# A nanobody against a dioxygenase ferredoxin subunit

The target was the ferredoxin subunit of the bifunctional 3-phenylpropionate/cinnamic acid dioxygenase from a Gammaproteobacteria bacterium.

Target sequence: MNLKFHPVADKSELSNNDQLHVSLDEEEILICRENEDYYAISYYCSHATLALEGGYIYNSKIICPYHGAEFCLKTGQALTAPANEEIKKYPLSIEGTTISIGVEQV

Starting nanobody, numbered sequentially along the chain: QVQLVESGGGSVQAGGSLRLSCVASGDTLSILMTGWFRQAPGKEREGVAALLLALRRAYYADSVKGRFTVSLDNAKNTVYLQMNSLKPEDTALYYCAAWAARPDDDDDLTVEIYWGQGTQVTVSA

The two are predicted to dock like this:
């Protein structure tokens, strides 16, 4: 396993919104913020190839606005039907105000 | 385009009730989900409740579950938040939001979020 971190954003890009879409190589990633906690997950819902961006975030979960699938932001676990497959999580690190995302190299 | 107008805010003593209304206009058929958010002074905006329209499935923050109820009147394009057993910590500016679908060039749907201007709720001890 070969994990490389890429700086992708500044925390200020999430000061007015709790979500930010970033593209990194072949990965489409959604950065989510809940209070001072940050998460990086797949941009797409595992239930369907629909964007999770704009989903309702509450109690460390994100809700797909199309079908109501719930996913845990901490684990990627699918929590309610119709989703039954987890979504991919990405390692995230913050140094100062810089957000970096870990992506596996092939 | 969706416009949202909240009303029903006000002052109430702890234990009291209020009902907030959010009237939607414009392209209301594109709305997938509606929700309520709140922001207290010095705090970040937090989600309170949401309603997925297609399944009538409601989602509530743990802090309001059992006390607040979200509902929809389709004939009036109006979403309600019934707030019962109010506590001083429920004091905040309450915002209505709507998640609306828009087709994009990639044949995927995108979601835009529309916000109301907010209505103040103040709960005194």
């Amino acid at each position: 396993m070969n994990l490389k971190f890429h700086p992708v954003a500044d925390k200020s890009e999430l000061s007015n919104n709790d979500q930010l879409h970033v593209s990194l190589d072949e990965e489409e990633i959604l950065i989510c913020r809940e209070n001072e906690d940050y998460y990086a997950i797949s941009y797409y819902c595992s239930h369907a190839t629909l964007a999770l961006e704009g989903g309702y975030i509450y109690n460390s979960k994100i809700i797909c606005p199309y079908h109501g699938a719930e996913f845990c932001l901490k684990t990627g676990q699918a929590l309610t039907a119709p989703a039954n497959e987890e979504i991919k999580k990405y390692p995230l690190s913050i140094e100062g105000t810089t957000i970096s995302i870990g992506v596996e190299q092939v | 385009q969706v416009q949202l107008v909240e009303s029903g805010g006000g002052s109430v003593q702890a234990g009291g009730s209020l009902r907030l209304s959010c009237v939607a206009s414009g392209d209301t058929l594109s709305i997938l989900m509606t929700g309520w958010f709140r922001q207290a002074p010095g705090k970040e905006r937090e989600g309170v409740a949401a309603l997925l329209l297609a399944l009538r499935r409601a989602y509530y923050a743990d802090s309001v579950k059992g006390r607040f109820t979200v509902s929809l009147d389709n004939a009036k394009n109006t979403v309600y938040l019934q707030m019962n057993s109010l506590k001083p910590e429920d004091t905040a500016l309450y915002y209505c939001a709507a998640w609306a679908a828009r087709p994009d060039d990639d044949d995927d749907l995108t979601v835009e979020i529309y916000w109301g201007q907010g209505t103040q709720v103040t709960v005194s001890a």

All structures and binding outcomes here were predicted from computed models of the complex, and none was measured.

## The three CDRs

The first mutant, W99V+V111F, made one CDR3 side chain smaller and another larger, and was predicted to impair binding relative to the starting nanobody. Neither design could be placed reliably on the target, so there were no contacts to explain the difference, and the two substitutions could not be judged separately. The starting sequence remained the template, the design on which the next mutant was built.

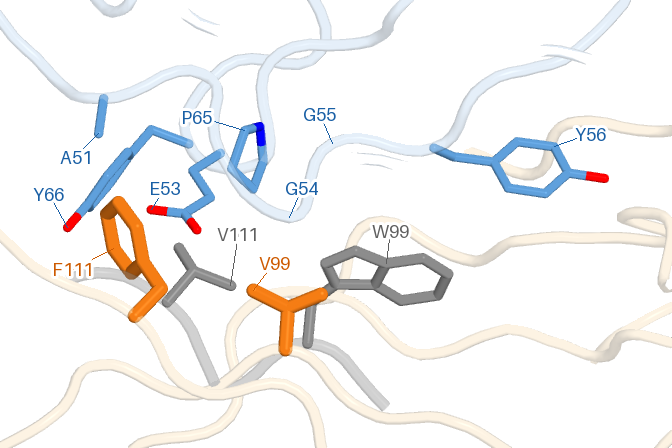
The W99V+V111F sites, with old side chains in gray, new ones in orange and target residues, including Gly54, Tyr56, Pro65 and Tyr66, in blue. Only one of the repeated predictions is pictured each time, with dashes for its possible hydrogen bonds; the text follows the consensus of the predictions, so the two can differ.

Y59G, in CDR2, gave a predicted loss. Glycine removes the whole aromatic side chain and loosens the backbone, and either effect could have been costly. With no trustworthy binding mode before or after, the models could not say which mattered.

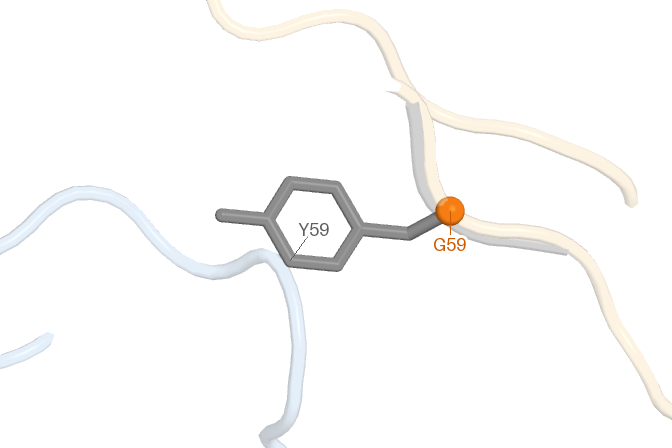
Y59G, with the old binder laid onto the new pose and no target residue near enough to draw.

With L32A, in CDR1, the modelled interface deteriorated. Cutting leucine back to a methyl group took hydrophobic surface off the loop, but the nanobody's position was still uncertain, and no particular contact could be blamed.

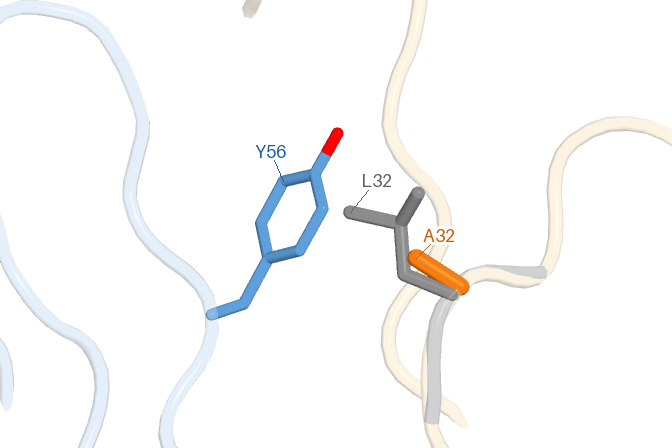
L32A near target Tyr56, with the old binder superposed on the new pose.

Y59V put a short, branched hydrophobic residue in CDR2 and was predicted to impair binding. This mutant also lacked a well-defined orientation on the target, which left the result without a structural explanation.

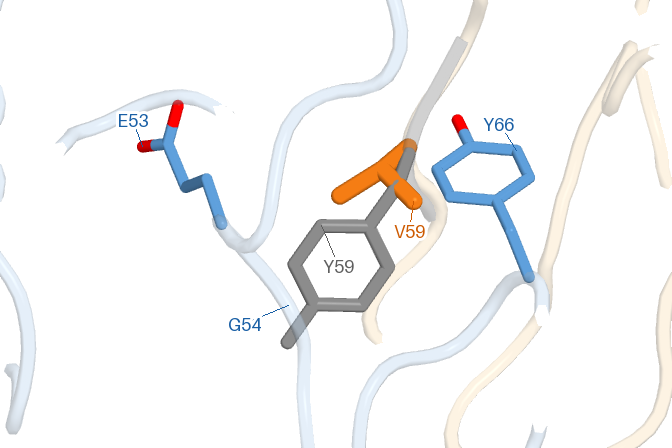
Y59V with target Glu53, Gly54 and Tyr66, the old binder being overlaid on the new pose.

When the same position was changed by Y59M, the modelled interface improved. For the first time the complex had a credible geometry, in which binder Met59 lay against target Tyr56, Tyr58 and Ile63, all strand residues. Methionine is long, flexible and nonpolar, and it plausibly adapted to this aromatic and aliphatic patch where glycine and valine fell short. Why the original tyrosine had done less well in this background was unclear. Y59M became the template.

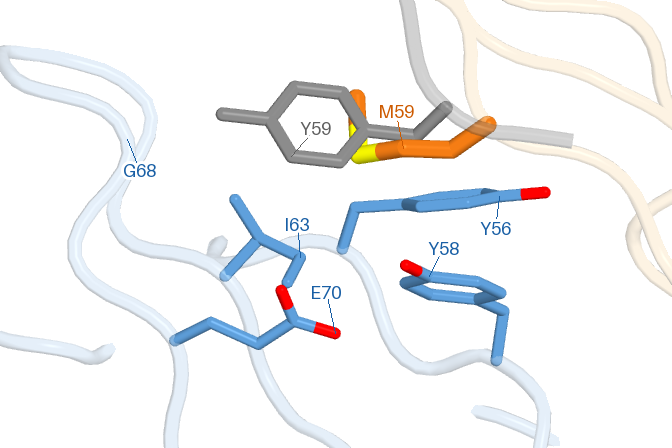
Y59M among target Tyr56, Tyr58, Ile63, Gly68 and Glu70.

## Around target Tyr56, Pro65 and Tyr66

M33Y, in CDR1, brought a large predicted loss. In the template, binder Met33 rested on target Tyr56 and Pro65, whereas the tyrosine mutant no longer docked convincingly. A rigid phenol ring was probably too bulky for a space beside two target rings that had accommodated an aliphatic chain.

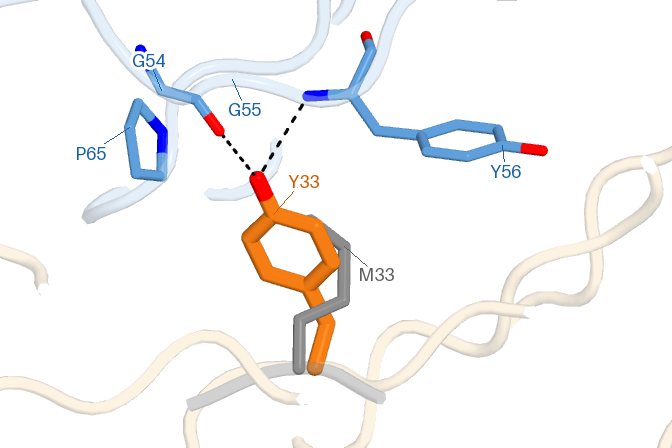
M33Y beside target Gly54, Gly55, Tyr56 and Pro65.

The CDR3 substitution L109I was predicted to impair binding severely. Binder Leu109 had touched target Leu50 and Tyr66, and with isoleucine the complex lost its defined arrangement. The two side chains are alike in size and hydrophobicity, so shape was the likely cause. Isoleucine branches right next to the backbone, which changes both the surface it presents and the loop conformations it prefers.

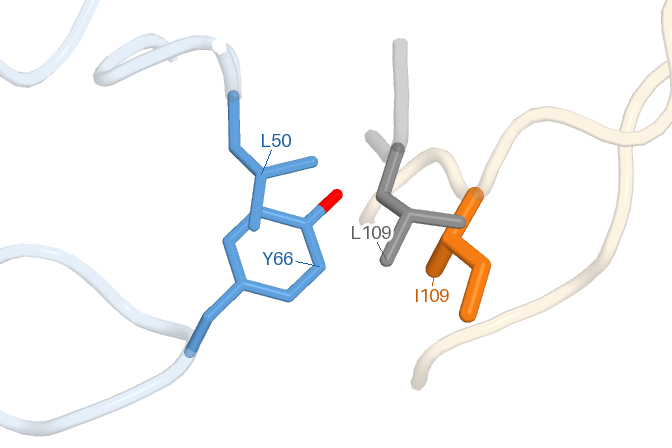
L109I with target Leu50 and Tyr66.

The modelled interface deteriorated with A50P, in CDR2. The small binder Ala50 had sat against target Tyr56, and no dependable placement was found for the proline mutant. Proline lacks an amide hydrogen and restricts the backbone, so it may have distorted the surface that received the target's ring. The template still carried only Y59M.

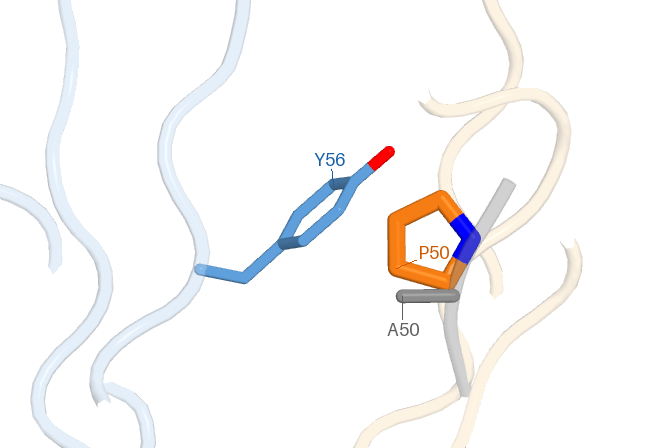
A50P next to target Tyr56.

W99Y+V111I, both in CDR3, produced a predicted gain. Binder Trp99 had hydrogen-bonded to the backbone of target Gly54 and leaned on Tyr56 and Pro65, while the smaller Tyr99 simply lay against Gly54. Binder Ile111 kept the target partners that valine had, Gly54, Pro65 and Tyr66, with one more carbon to offer them. Nearby, the backbone of binder Leu109 acquired a hydrogen bond to target Tyr66.

The gain thus came even though position 99 gave up contacts. One reading is that a smaller ring and a fuller aliphatic residue let CDR3 settle better against the target's loops, but neither substitution was tested alone, so the credit belonged to the pair. Both joined Y59M in the template.

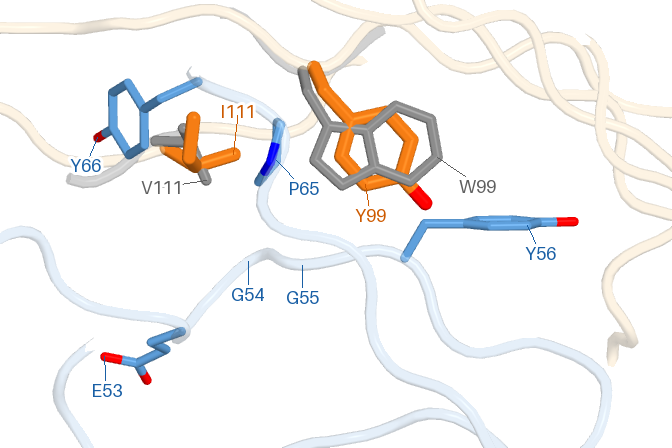
W99Y+V111I facing the target stretch from Glu53 to Tyr56, together with Pro65 and Tyr66.

Back in CDR1, M33L was predicted to improve binding. Binder Met33 had reached both Tyr56 and Pro65 of the target, and Leu33 kept only Tyr56, so the contacts alone did not account for the gain. Leucine has fewer rotatable bonds than methionine and may have covered the ring at a lower cost in flexibility, without the bulk of the tyrosine tried earlier. The substitution was kept, making the template M33L+Y59M+W99Y+V111I.

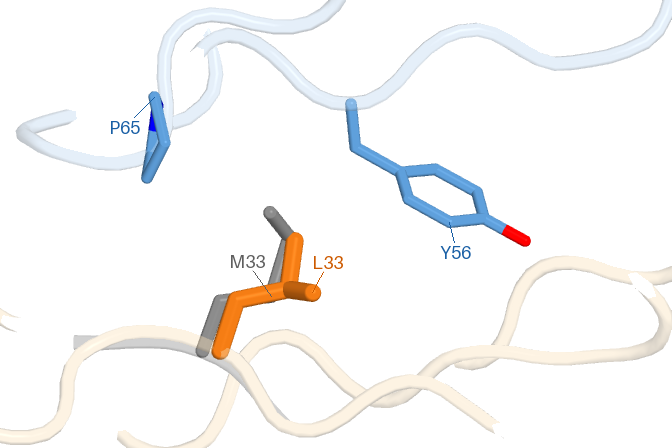
M33L alongside target Tyr56 and Pro65.

Y99Q+L109P changed two CDR3 positions, and the modelled interface deteriorated sharply. In the current template, binder Tyr99 lay over target Gly54 and Tyr56, and binder Leu109 met target Tyr66. The mutant had no reliable binding mode. It exchanged an aromatic face for a polar amide while also shortening a hydrophobic side chain and constraining the loop, and this result alone could not divide the damage between them.

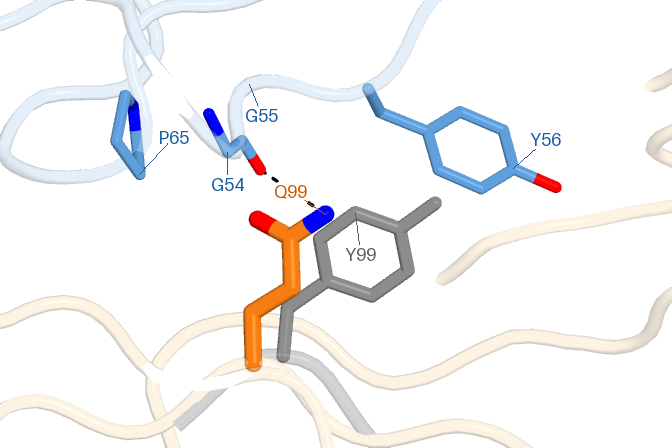
The Y99Q site of the double mutant, with target Gly54, Gly55, Tyr56 and Pro65.

## The target surface from Pro65 to Glu70

L32A+M59Y, which shortened a CDR1 side chain and restored the original CDR2 tyrosine, gave a predicted loss. Binder Leu32 had spanned target Pro65 and Tyr66, but Ala32 reached only Pro65. Compared with methionine, binder Tyr59 kept target Tyr58 and Ile63, left Tyr56, and extended to Gly68 and Glu70, forming a hydrogen bond with the Gly68 backbone.

The effects spread beyond these two sites. Binder Leu33 picked up target Pro65, and the backbones of binder Trp36 and Val48 formed hydrogen bonds with target Tyr56. Meanwhile, binder Glu44 lost its hydrogen bond to the backbone of target Asn16, and binder Arg57 lost both its hydrogen bond and its packing at target Gly68. The pattern suggested a shift in how the nanobody sat, with the new contacts failing to make up for the old ones.

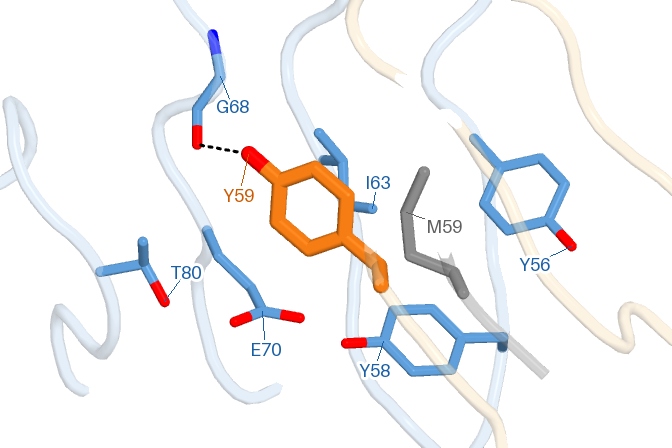
The M59Y site of the double mutant, with target Tyr56, Tyr58, Ile63, Gly68, Glu70 and Thr80.

L32A alone, now made on the current template, was predicted to impair binding greatly. Binder Ala32 again held target Pro65 and let go of Tyr66, and a new contact between binder Ala101 and that tyrosine did not compensate. Leucine's reach across both target residues therefore seemed important. Because the single mutant fared worse against the template than L32A+M59Y had, Tyr59 may have cushioned the loss in the pair, so its value probably depended on the rest of the sequence.

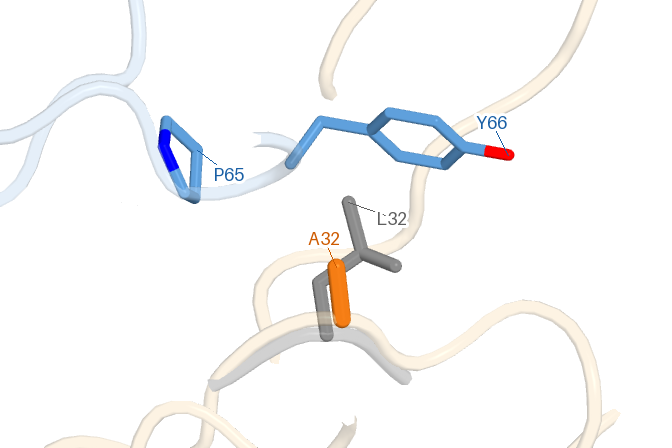
L32A opposite target Pro65 and Tyr66.

## CDR3, CDR1 and the target's loops

A100V, in CDR3, left the modelled interface essentially unchanged. Neither alanine nor valine at this binder position made a persistent contact with the target, which probably explained the tolerance. Binder Leu109 gained a contact with target Leu50 without any clear predicted benefit, and the template kept Ala100.

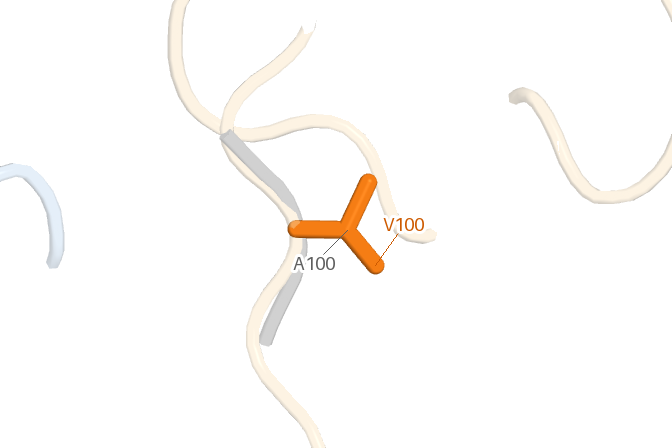
A100V, with no target residue close enough to be shown.

A large predicted loss followed L32Y in CDR1. Binder Tyr32 stayed on target Pro65 and added a hydrogen bond to the backbone of Gly54, but it lacked leucine's contact with Tyr66. Binder Arg57 exchanged its packing on target Gly68 for packing and a salt bridge with Glu70. Binder Leu52 came away from target Pro65, and the backbone of binder Thr110 lost its hydrogen bond to target Tyr66.

On this template, then, both a smaller and a larger residue at position 32 gave up target Tyr66, and both did badly. The added polar interactions were apparently worth less than a close fit around Pro65 and Tyr66, perhaps because polar groups must shed water before they can pair.

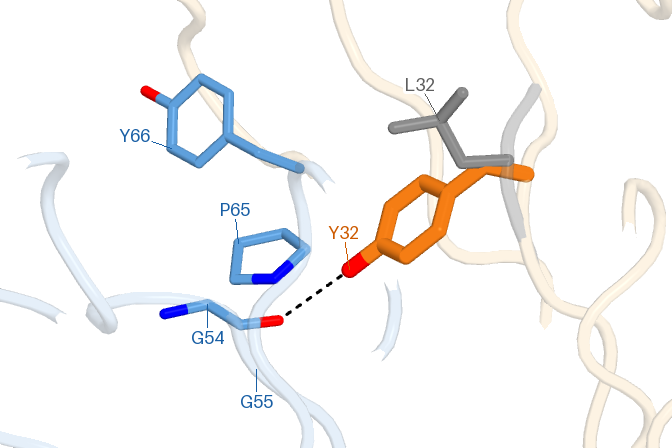
L32Y with target Gly54, Gly55, Pro65 and Tyr66.

With Y99Q as the only substitution, the modelled interface deteriorated markedly. The ring of binder Tyr99 had covered target Gly54 and Tyr56, and with glutamine the nanobody could not be positioned with confidence. Glycine leaves its backbone open to a flat ring, a role that tryptophan or tyrosine could plausibly fill and a flexible amide could not. Y99Q was thus enough to cause a large predicted loss like that of Y99Q+L109P, although this did not show that the proline was harmless.

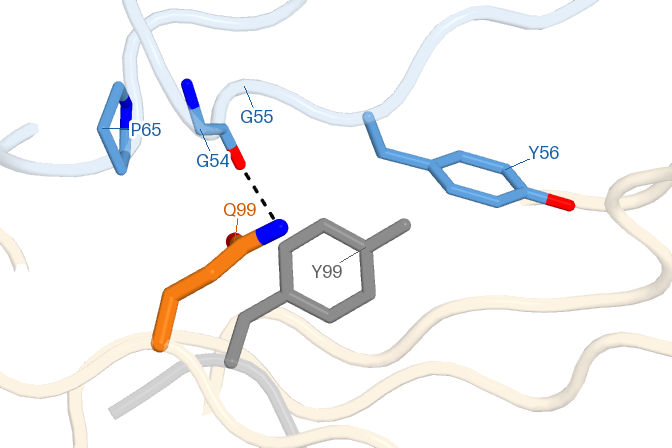
Y99Q on its own, near target Gly54, Gly55, Tyr56 and Pro65.

## The interface as a whole

The best design was the template carrying M33L+Y59M+W99Y+V111I. It represented a large predicted gain over the starting nanobody, though confidence in its modelled interface was only moderate.

Final sequence: QVQLVESGGGSVQAGGSLRLSCVASGDTLSILLTGWFRQAPGKEREGVAALLLALRRAMYADSVKGRFTVSLDNAKNTVYLQMNSLKPEDTALYYCAAYAARPDDDDDLTIEIYWGQGTQVTVSA

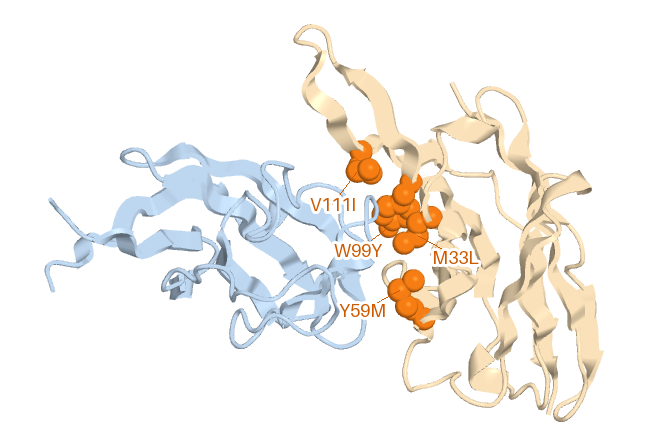
The final complex, with the target in pale blue, the binder in pale orange and the side chains of M33L+Y59M+W99Y+V111I as orange spheres.

The predictions favored a binder that fitted nonpolar side chains closely around target Tyr56, Pro65 and Tyr66. Binder Leu33, Phe37, Ala50, Met59 and Tyr99 gathered around Tyr56, while Leu32, Leu52, Leu109 and Ile111 covered the Pro65–Tyr66 loop. Polar contacts, whose binder residues were never substituted, completed the interface. In the framework, Glu44 and Arg45 hydrogen-bonded to target Asn16, Tyr60 and Asp62 did so to target Asn59, and Glu44 formed a salt bridge with target Arg33. From the CDRs, Arg57 bonded to the backbone of target Gly68, and the Thr110 backbone to target Tyr66.

On the binder, the models preferred leucine at 32, 33 and 109, a small residue at 50, a long hydrophobic residue such as methionine at 59, and an aromatic ring at 99, best as tyrosine paired with Ile111. Position 100 accepted either alanine or valine. The predictions argued against shortening Leu32, putting tyrosine at 32 or 33, placing proline at 50, using glycine or valine at 59, moving the branch point at 109, and replacing the ring at 99 with a polar amide.